Q: The target is the ANTAR domain-containing protein from Mycobacterium sp. IEC1808: METAHPRPDWPADSGVWQATGIIMNRFDLDSEHALDVLRRMSQRCMRPMWRVAEEVIRHNDPVRAFQRLEEDGLGPG
The starting binder is a nanobody, numbered, like the target, sequentially along the chain: QVQLQESGGGLVQSGGSLRLSCAASRNIASFNIIGWYRQAPGNQRELVASIDSDGRADYVDSVKGRFTISRDIAENTVYLQMNSLNPEDTAVYYCKGRKQVLGTSSDYWGKGTQVTVSS

Structure prediction before any mutation:
Amino acid sequence: METAHPRPDWPADSGVWQATGIIMNRFDLDSEHALDVLRRMSQRCMRPMWRVAEEVIRHNDPVRAFQRLEEDGLGPG
Amino acid sequence: QVQLQESGGGLVQSGGSLRLSCAASRNIASFNIIGWYRQAPGNQRELVASIDSDGRADYVDSVKGRFTISRDIAENTVYLQMNSLNPEDTAVYYCKGRKQVLGTSSDYWGKGTQVTVSS
């Protein structure tokens, strides 16, 4: 592959690229650092990168996505 | 307080299967999310699969279709069924649980179990 990013072979994989772009714009980061942000969110939320990417795209905002993923894992008490 | 203990690791030939177990010392349903991580030599520990309190399972692409995470609340155990193993799956596998109570988050890690896949 000619790029540093995983090549998508499903819609979820293409979502990683789109989410990376949103993160680049939000935090003024290059693609390498933005991908690292997504990876760290994935590790912290205990959700795969494709799942985190879906939320970043849905909210057009990685901060809101992170909050929602942490809240979605919550049960009462 | 709560302790997690992994078991079921070992040496297996490529194409083989293993089932990992993560036993909780008490009420596994109290975790908001439980997952399996793995760490190969020289690499960072990475998420493999997770299961949340609603029973929803998520997988990283590299194991999707080959690994299945499940839980047995009565036995306080989470399982990782690993099929079609290949040498790239060789790693120490760790169980992690996360509880969130009153806005405070606590992580619990097991000690890890070695999985070695030979060609």
None of these binders has been made or tested; the structures and the binding effects are all computed. Trial 1 makes two changes in CDR3, R98Q and T104D. How does the pair fare?

A: It is predicted to be harmful. In the starting design, R98 forms a salt bridge with the target's E70 and its side chain hydrogen-bonds to the backbone of R44, though its positive charge also sits near that of R44. T104 has no steady contact. The changed complex has no reliable predicted placement, so new contacts can't be read. A likely reason is that neutral glutamine cannot replace the salt bridge to E70.

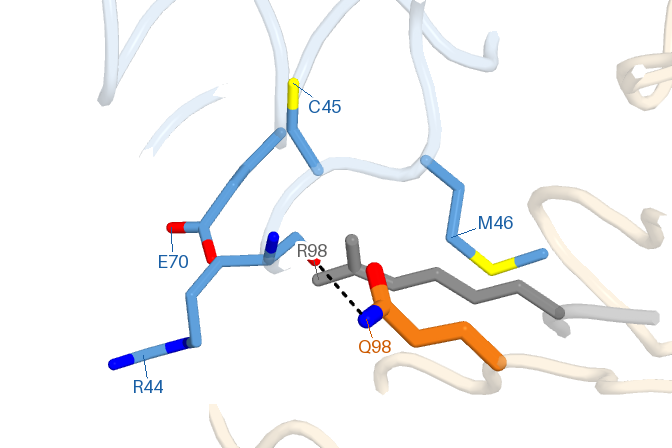
R98Q on the binder, with the old side chain in gray, the new one in orange and target residues R44, C45, M46 and E70 in blue. These views use one predicted model apiece and draw its polar contacts as dashes; some don't hold up in repeat predictions, and the text doesn't count them.

Q: Trial 2 returns to the starting design and changes I33D in CDR1 with S50G and Y59P in CDR2. What happens?

A: Predicted binding is reduced. Before the changes, I33 rests against the target's M46 and R47, the S50 side chain hydrogen-bonds to the backbone of M46, and Y59 uses its own backbone to hydrogen-bond with W50. Again the prediction can't place the variant dependably. One probable factor is that glycine has no side chain with which to keep the bond S50 made. The three changes came together, so their shares are unknown.

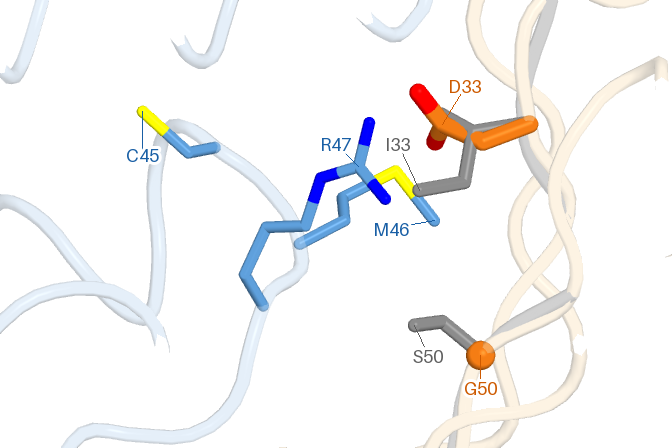
I33D and S50G, laid onto the earlier design's pose, near target residues C45, M46 and R47.

Q: Trial 3 combines N32K in CDR1, R56E in CDR2 and K96R in CDR3. Does that group help or hurt?

A: It outperforms the starting design in silico and becomes the best design so far. N32 only grazed the target's G73; K32 forms a salt bridge with E70 and lies against G73 and L74. R56 had sat close to R51, positive beside positive, and E56 removes that clash of charge without yet making a steady contact. R96 keeps K96's contact with M46 and adds a side-chain hydrogen bond to the backbone of Q43. The gain probably reflects charges that suit the target better, but it belongs to the group.

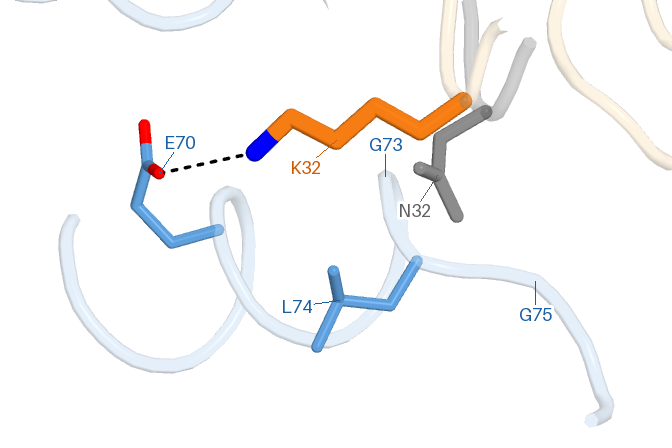
N32K on the binder, with target residues E70, G73, L74 and G75.

Q: On that design, trial 4 changes D52L in CDR2 and Q100S in CDR3. D52 holds a salt bridge to the target's R47, so is losing it costly?

A: No: the pair is computed to be strongly favorable, and both changes are carried forward. L52 gives up the salt bridge and settles against D72, while neighboring S53 gains contact with G73, including a side-chain hydrogen bond to its backbone. On the other side of the ledger, I33 loses its contact with R47, and S100 just brushes L74, where Q100 had rested more fully. The salt bridge may have been expendable because the binder's D58 also pairs with R47.

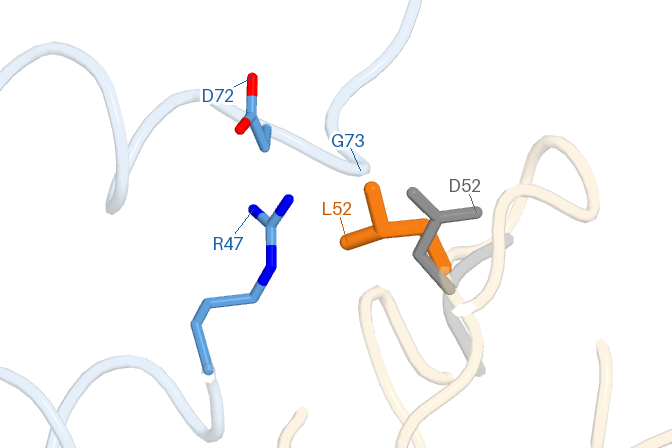
D52L on the binder, with target residues R47, D72 and G73.

Q: Trial 5 puts back two original residues, K32N in CDR1 and R96K in CDR3. How does it compare?

A: It scores far below the best design so far, which stays as it was. N32 still lies against G73 and L74, but the salt bridge and side-chain hydrogen bond that K32 made to E70 are gone. K96 still touches M46 yet loses the bond to the backbone of Q43. New contacts from Y37 to the Q43 backbone and from R98 to R44 don't make up the difference. Losing the positive charge opposite E70 is a plausible cause, though the two reversals aren't separated.

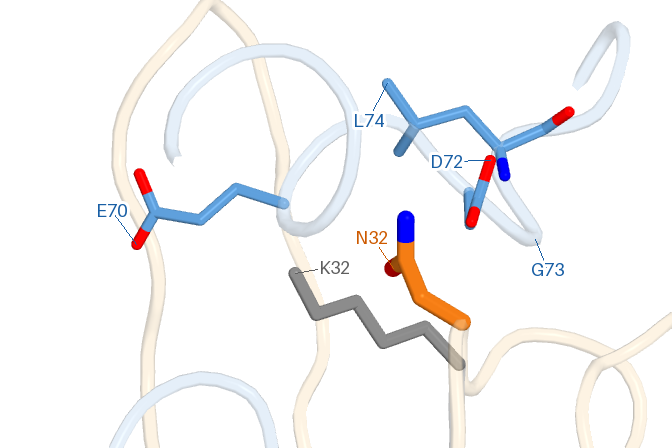
K32N on the binder, with target residues E70, D72, G73 and L74.

Q: Trial 6 makes K32T in CDR1, L52V in CDR2 and R96Y in CDR3. Are these substitutes tolerated?

A: They are predicted to be very harmful. They replace the lysine paired with E70, the leucine against D72, and the arginine that bonds to the backbone of Q43 and touches M46. No dependable arrangement of the new side chains emerges. Threonine carries no charge to pair with E70, which may account for part of the drop.

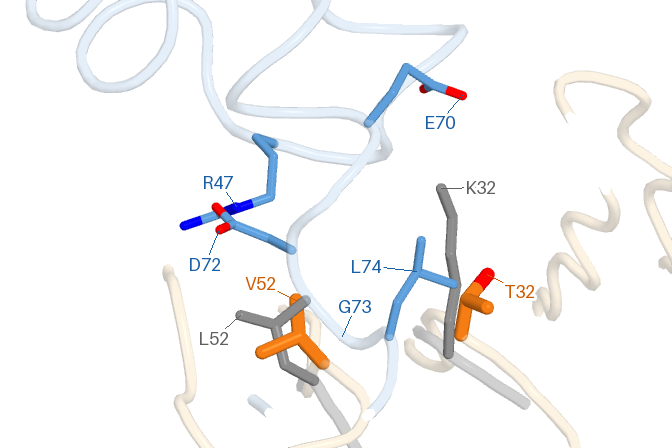
K32T and L52V, laid onto the earlier design's pose, near target residues R47, E70, D72, G73 and L74.

Q: Trial 7 tries R98Q and T104D in CDR3 again, now with I28L in CDR1 and on a different background. Is the result the same as in trial 1?

A: It is the reverse: the trio is computed to be favorable and gives a new best design so far. Q98 keeps R98's side-chain hydrogen bond to the backbone of R44 and its contact with M46, while dropping both the salt bridge to E70 and the like charge beside R44. D104 only just reaches R44, and residue 28 has no steady contact before or after. The glutamine may be affordable now because K32 already pairs with E70. I28L is also new here, so the comparison with trial 1 isn't clean.

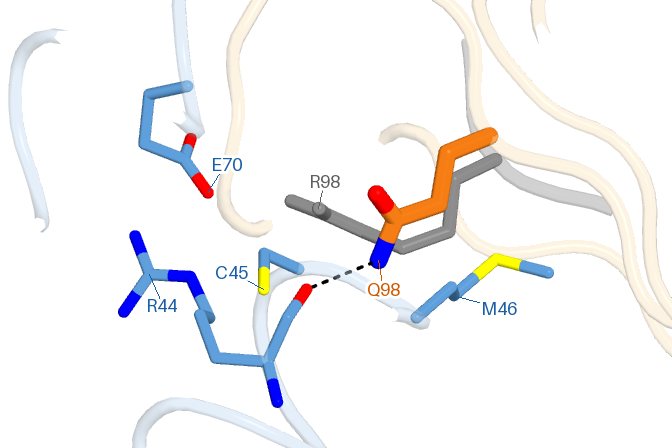
R98Q on the binder, with target residues R44, C45, M46 and E70.

Q: Trial 8 changes D58Q in CDR2 together with R96T and Q98Y in CDR3. What does the prediction say?

A: The variant underperforms by a wide margin in silico. D58 bridges two target arginines, R47 and R51, and rests against P48. R96 and Q98 hydrogen-bond to the backbones of Q43 and R44, and both touch M46. The replacements have no trustworthy modelled contacts. Glutamine is close to aspartate in character but uncharged, so it can't form those salt bridges, a likely part of the loss.

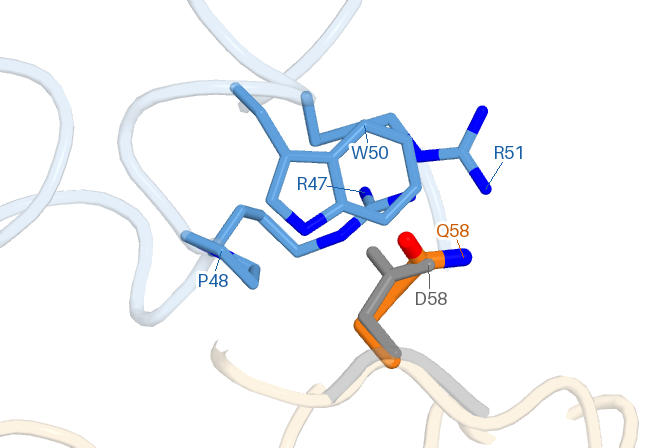
D58Q, laid onto the earlier design's pose, near target residues R47, P48, W50 and R51.

Q: Trial 9 restores two original residues, L52D in CDR2 and Q98R in CDR3, and adds S100G in CDR3. Does D52's salt bridge return?

A: It does, yet predicted binding is greatly reduced. D52 pairs with R47 again, but L52's contact with D72 and G73 disappears. R98 keeps its bond to the R44 backbone and its contact with M46, with like charge near R44 once more. G100 loses the faint touch on L74. Elsewhere, K32 lets go of E70 and S53 loses its bond to G73. The regained salt bridge probably doesn't repay those losses, though which change triggers them is unclear.

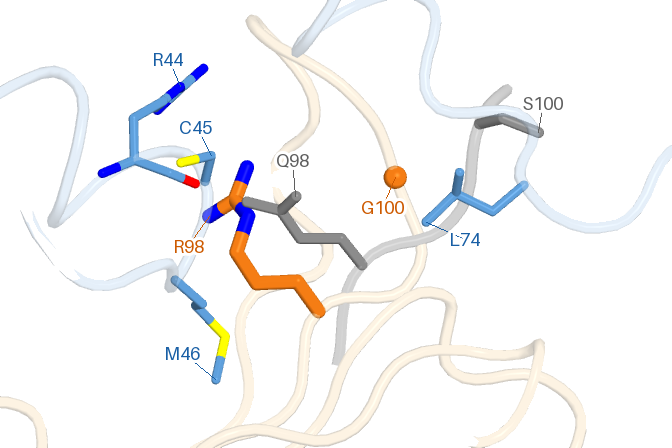
Q98R and S100G on the binder, with target residues R44, C45, M46 and L74.

Q: Trial 10 stays within CDR2 and its edge: S50T, D58L and Y59D. How do they do?

A: They are computed to be highly unfavorable. S50 bonds through its side chain to the backbone of M46, D58 pairs with R47 and R51, and Y59 bonds through its backbone to W50. The variant's own contacts can't be read with confidence. Since leucine has no charge, the loss of both D58 salt bridges is a reasonable partial explanation.

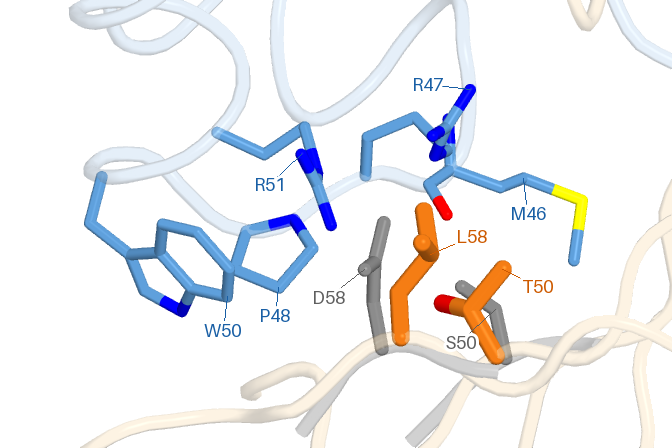
D58L and S50T, laid onto the earlier design's pose, near target residues M46, R47, P48, W50 and R51.

Q: Trial 11 changes three CDR3 positions: R96I, Q98D and S100I. Can greasier side chains work there?

A: Not in this combination, which scores far below the best design so far. R96 and Q98 both join a side-chain hydrogen bond to the target's backbone with contact against M46, while S100 merely skims L74. The prediction settles on no clear pose for the variant. Isoleucine can't make the side-chain hydrogen bond that R96 gives Q43, which may contribute.

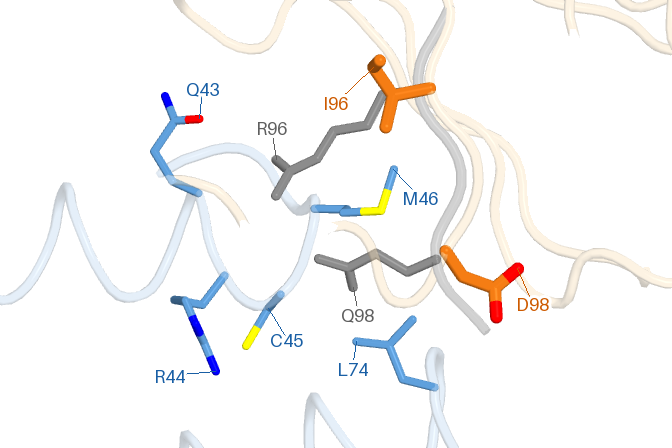
Q98D and R96I on the binder, with target residues Q43, R44, C45, M46 and L74.

Q: Trial 12 brings I33F and G35A in CDR1 with D58Y in CDR2. Is the extra bulk useful?

A: It is predicted to be very harmful. I33 lies against M46, G35 sits at the margin of the same residue, and D58 holds R47 and R51. How the larger side chains would sit is uncertain. Tyrosine is aromatic but normally uncharged, so it can't stand in for aspartate's salt bridges, a probable factor.

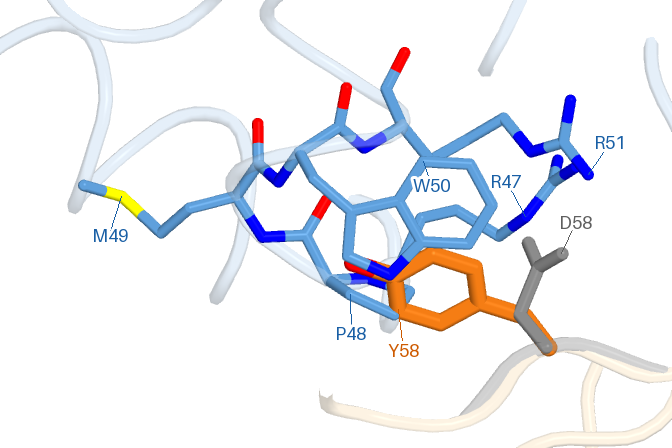
D58Y, laid onto the earlier design's pose, near target residues R47, P48, M49, W50 and R51.

Q: Trial 13 changes S53Y and D58K in CDR2 and D104S in CDR3. What is the effect?

A: Predicted binding falls sharply. S53 had bonded to the backbone of G73 and rested on it, D58 had paired with two arginines, and D104 had only a marginal contact with R44. No secure pose shows what replaces them. Lysine would bring positive charge toward R47 and R51, so repulsion is the likeliest contributor.

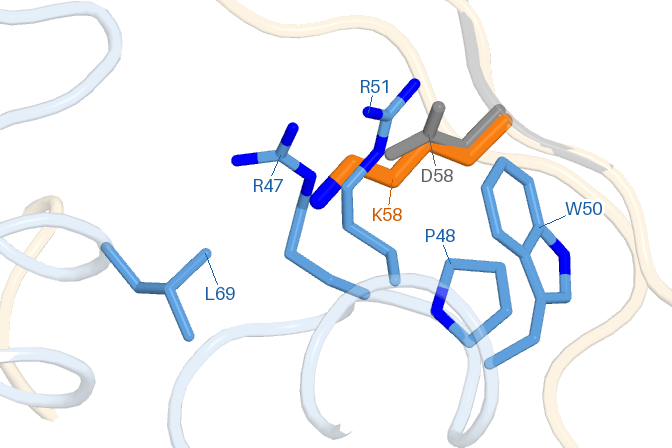
D58K, laid onto the earlier design's pose, near target residues R47, P48, W50, R51 and L69.

Q: Trial 14 changes Y59N in CDR2 and S100N in CDR3. Does either disturb the contacts?

A: Hardly, but the variant still scores below the best design so far. N59 keeps the hydrogen bond to W50, as it comes from the binder's backbone. N100 rests more firmly on L74 than S100 did, and D58 gains contact with W50. These contacts don't explain the decline.

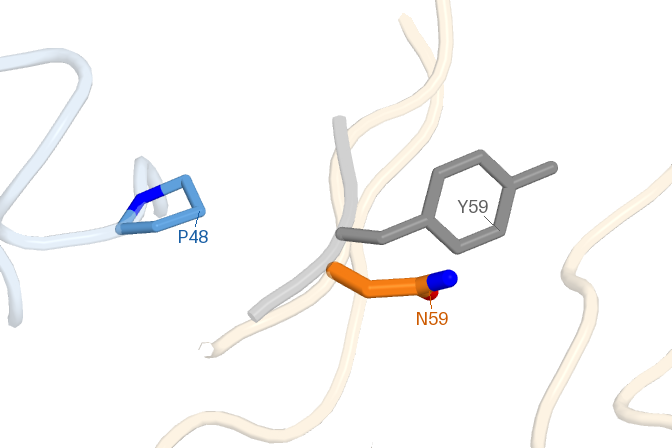
Y59N on the binder, with target residue P48.

Q: Trial 15 makes D58L and Y59H in CDR2 with Q98R in CDR3. Can a leucine at 58 pay its way through packing?

A: Apparently not here: the variant underperforms heavily in silico. L58 spreads over R47, P48, W50 and R51, but both salt bridges are gone. H59 keeps the backbone bond to W50. R98 retains its bond and its M46 contact, with like charge again near R44. L47 gains contact with M46, whereas K32 loses E70 and S53 loses its bond to G73. Nonpolar contact probably can't replace the charge pairing at 58, though the other changes and losses cloud the picture.

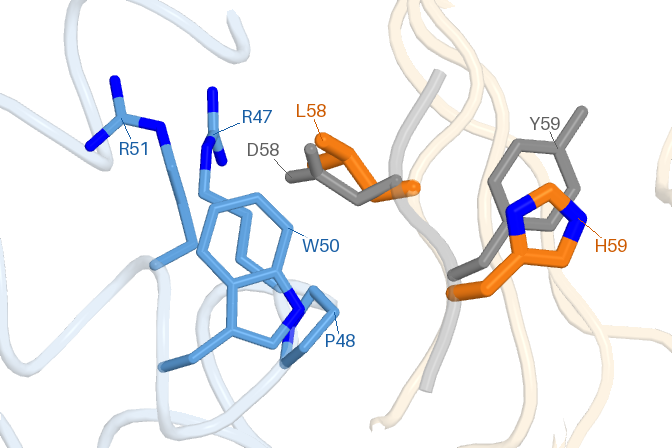
D58L and Y59H on the binder, with target residues R47, P48, W50 and R51.

Q: Trial 16 changes I33V in CDR1 and Y59R in CDR2. Is this gentler pair harmless?

A: No, it is predicted to be harmful, though less severely than the previous trial's changes. V33 still meets M46, R59 keeps the backbone bond to W50, and D58 again adds contact with W50. Nothing in the listed contacts accounts for the result.

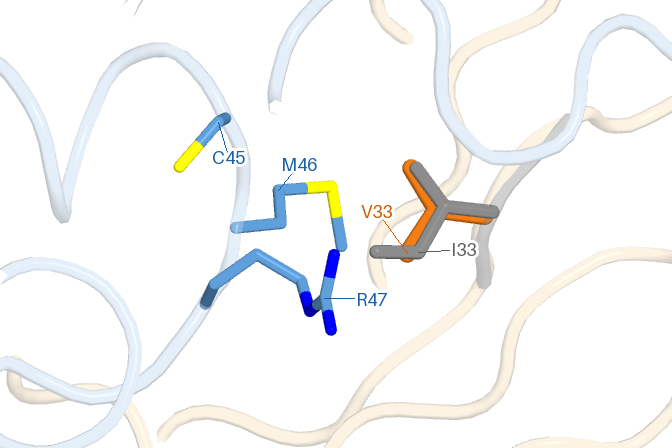
I33V on the binder, with target residues C45, M46 and R47.

Q: Which design is best overall, and what does it carry?

A: The design from trial 7 is the overall best, predicted to be far better than the start. It carries I28L, N32K, D52L, R56E, K96R, R98Q, Q100S and T104D, and E56 is now modelled in a salt bridge with the target's R51: QVQLQESGGGLVQSGGSLRLSCAASRNLASFKIIGWYRQAPGNQRELVASILSDGEADYVDSVKGRFTISRDIAENTVYLQMNSLNPEDTAVYYCRGQKSVLGDSSDYWGKGTQVTVSS

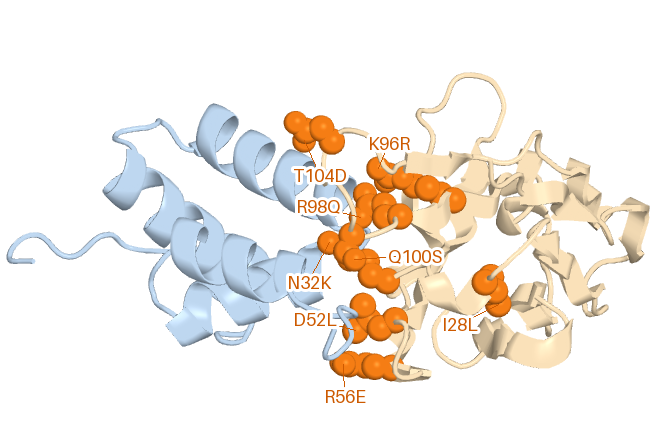
The whole final complex, with the target in pale blue, the binder in pale orange and the side chains that differ from the start as orange spheres.

Q: What, then, does this target want from a binder?

A: The predictions favor matching its charges first. An acid at 58 faces R47 and R51; glutamine, leucine, tyrosine and lysine all accompany large losses there. A lysine at 32 suits E70, while asparagine and threonine do worse. Glutamate at 56 fits beside R51 better than arginine appears to.

Next comes a nonpolar patch around M46. Isoleucine at 33 is favored over aspartate, phenylalanine or valine. Arginine at 96 both touches M46 and bonds to the backbone of Q43, and no replacement tried there holds up. Glutamine at 98 serves R44's backbone without adding positive charge, but it helps only once K32 is present, perhaps because E70 then has another partner.

Near D72 and G73, leucine at 52 is favored over aspartate or valine, alongside a small serine at 53. Serine at 50 reaches the backbone of M46, and neither glycine nor threonine is favored there. At 59, the backbone makes the bond to W50, yet every replacement of tyrosine sits in a losing group, for reasons the contacts leave open.

What to avoid is uncharged or positive residues at 58, loss of the positive charge at 32, and trading L52's contacts for another salt bridge to R47. Every trial combined changes, so these are leanings about positions, not isolated effects.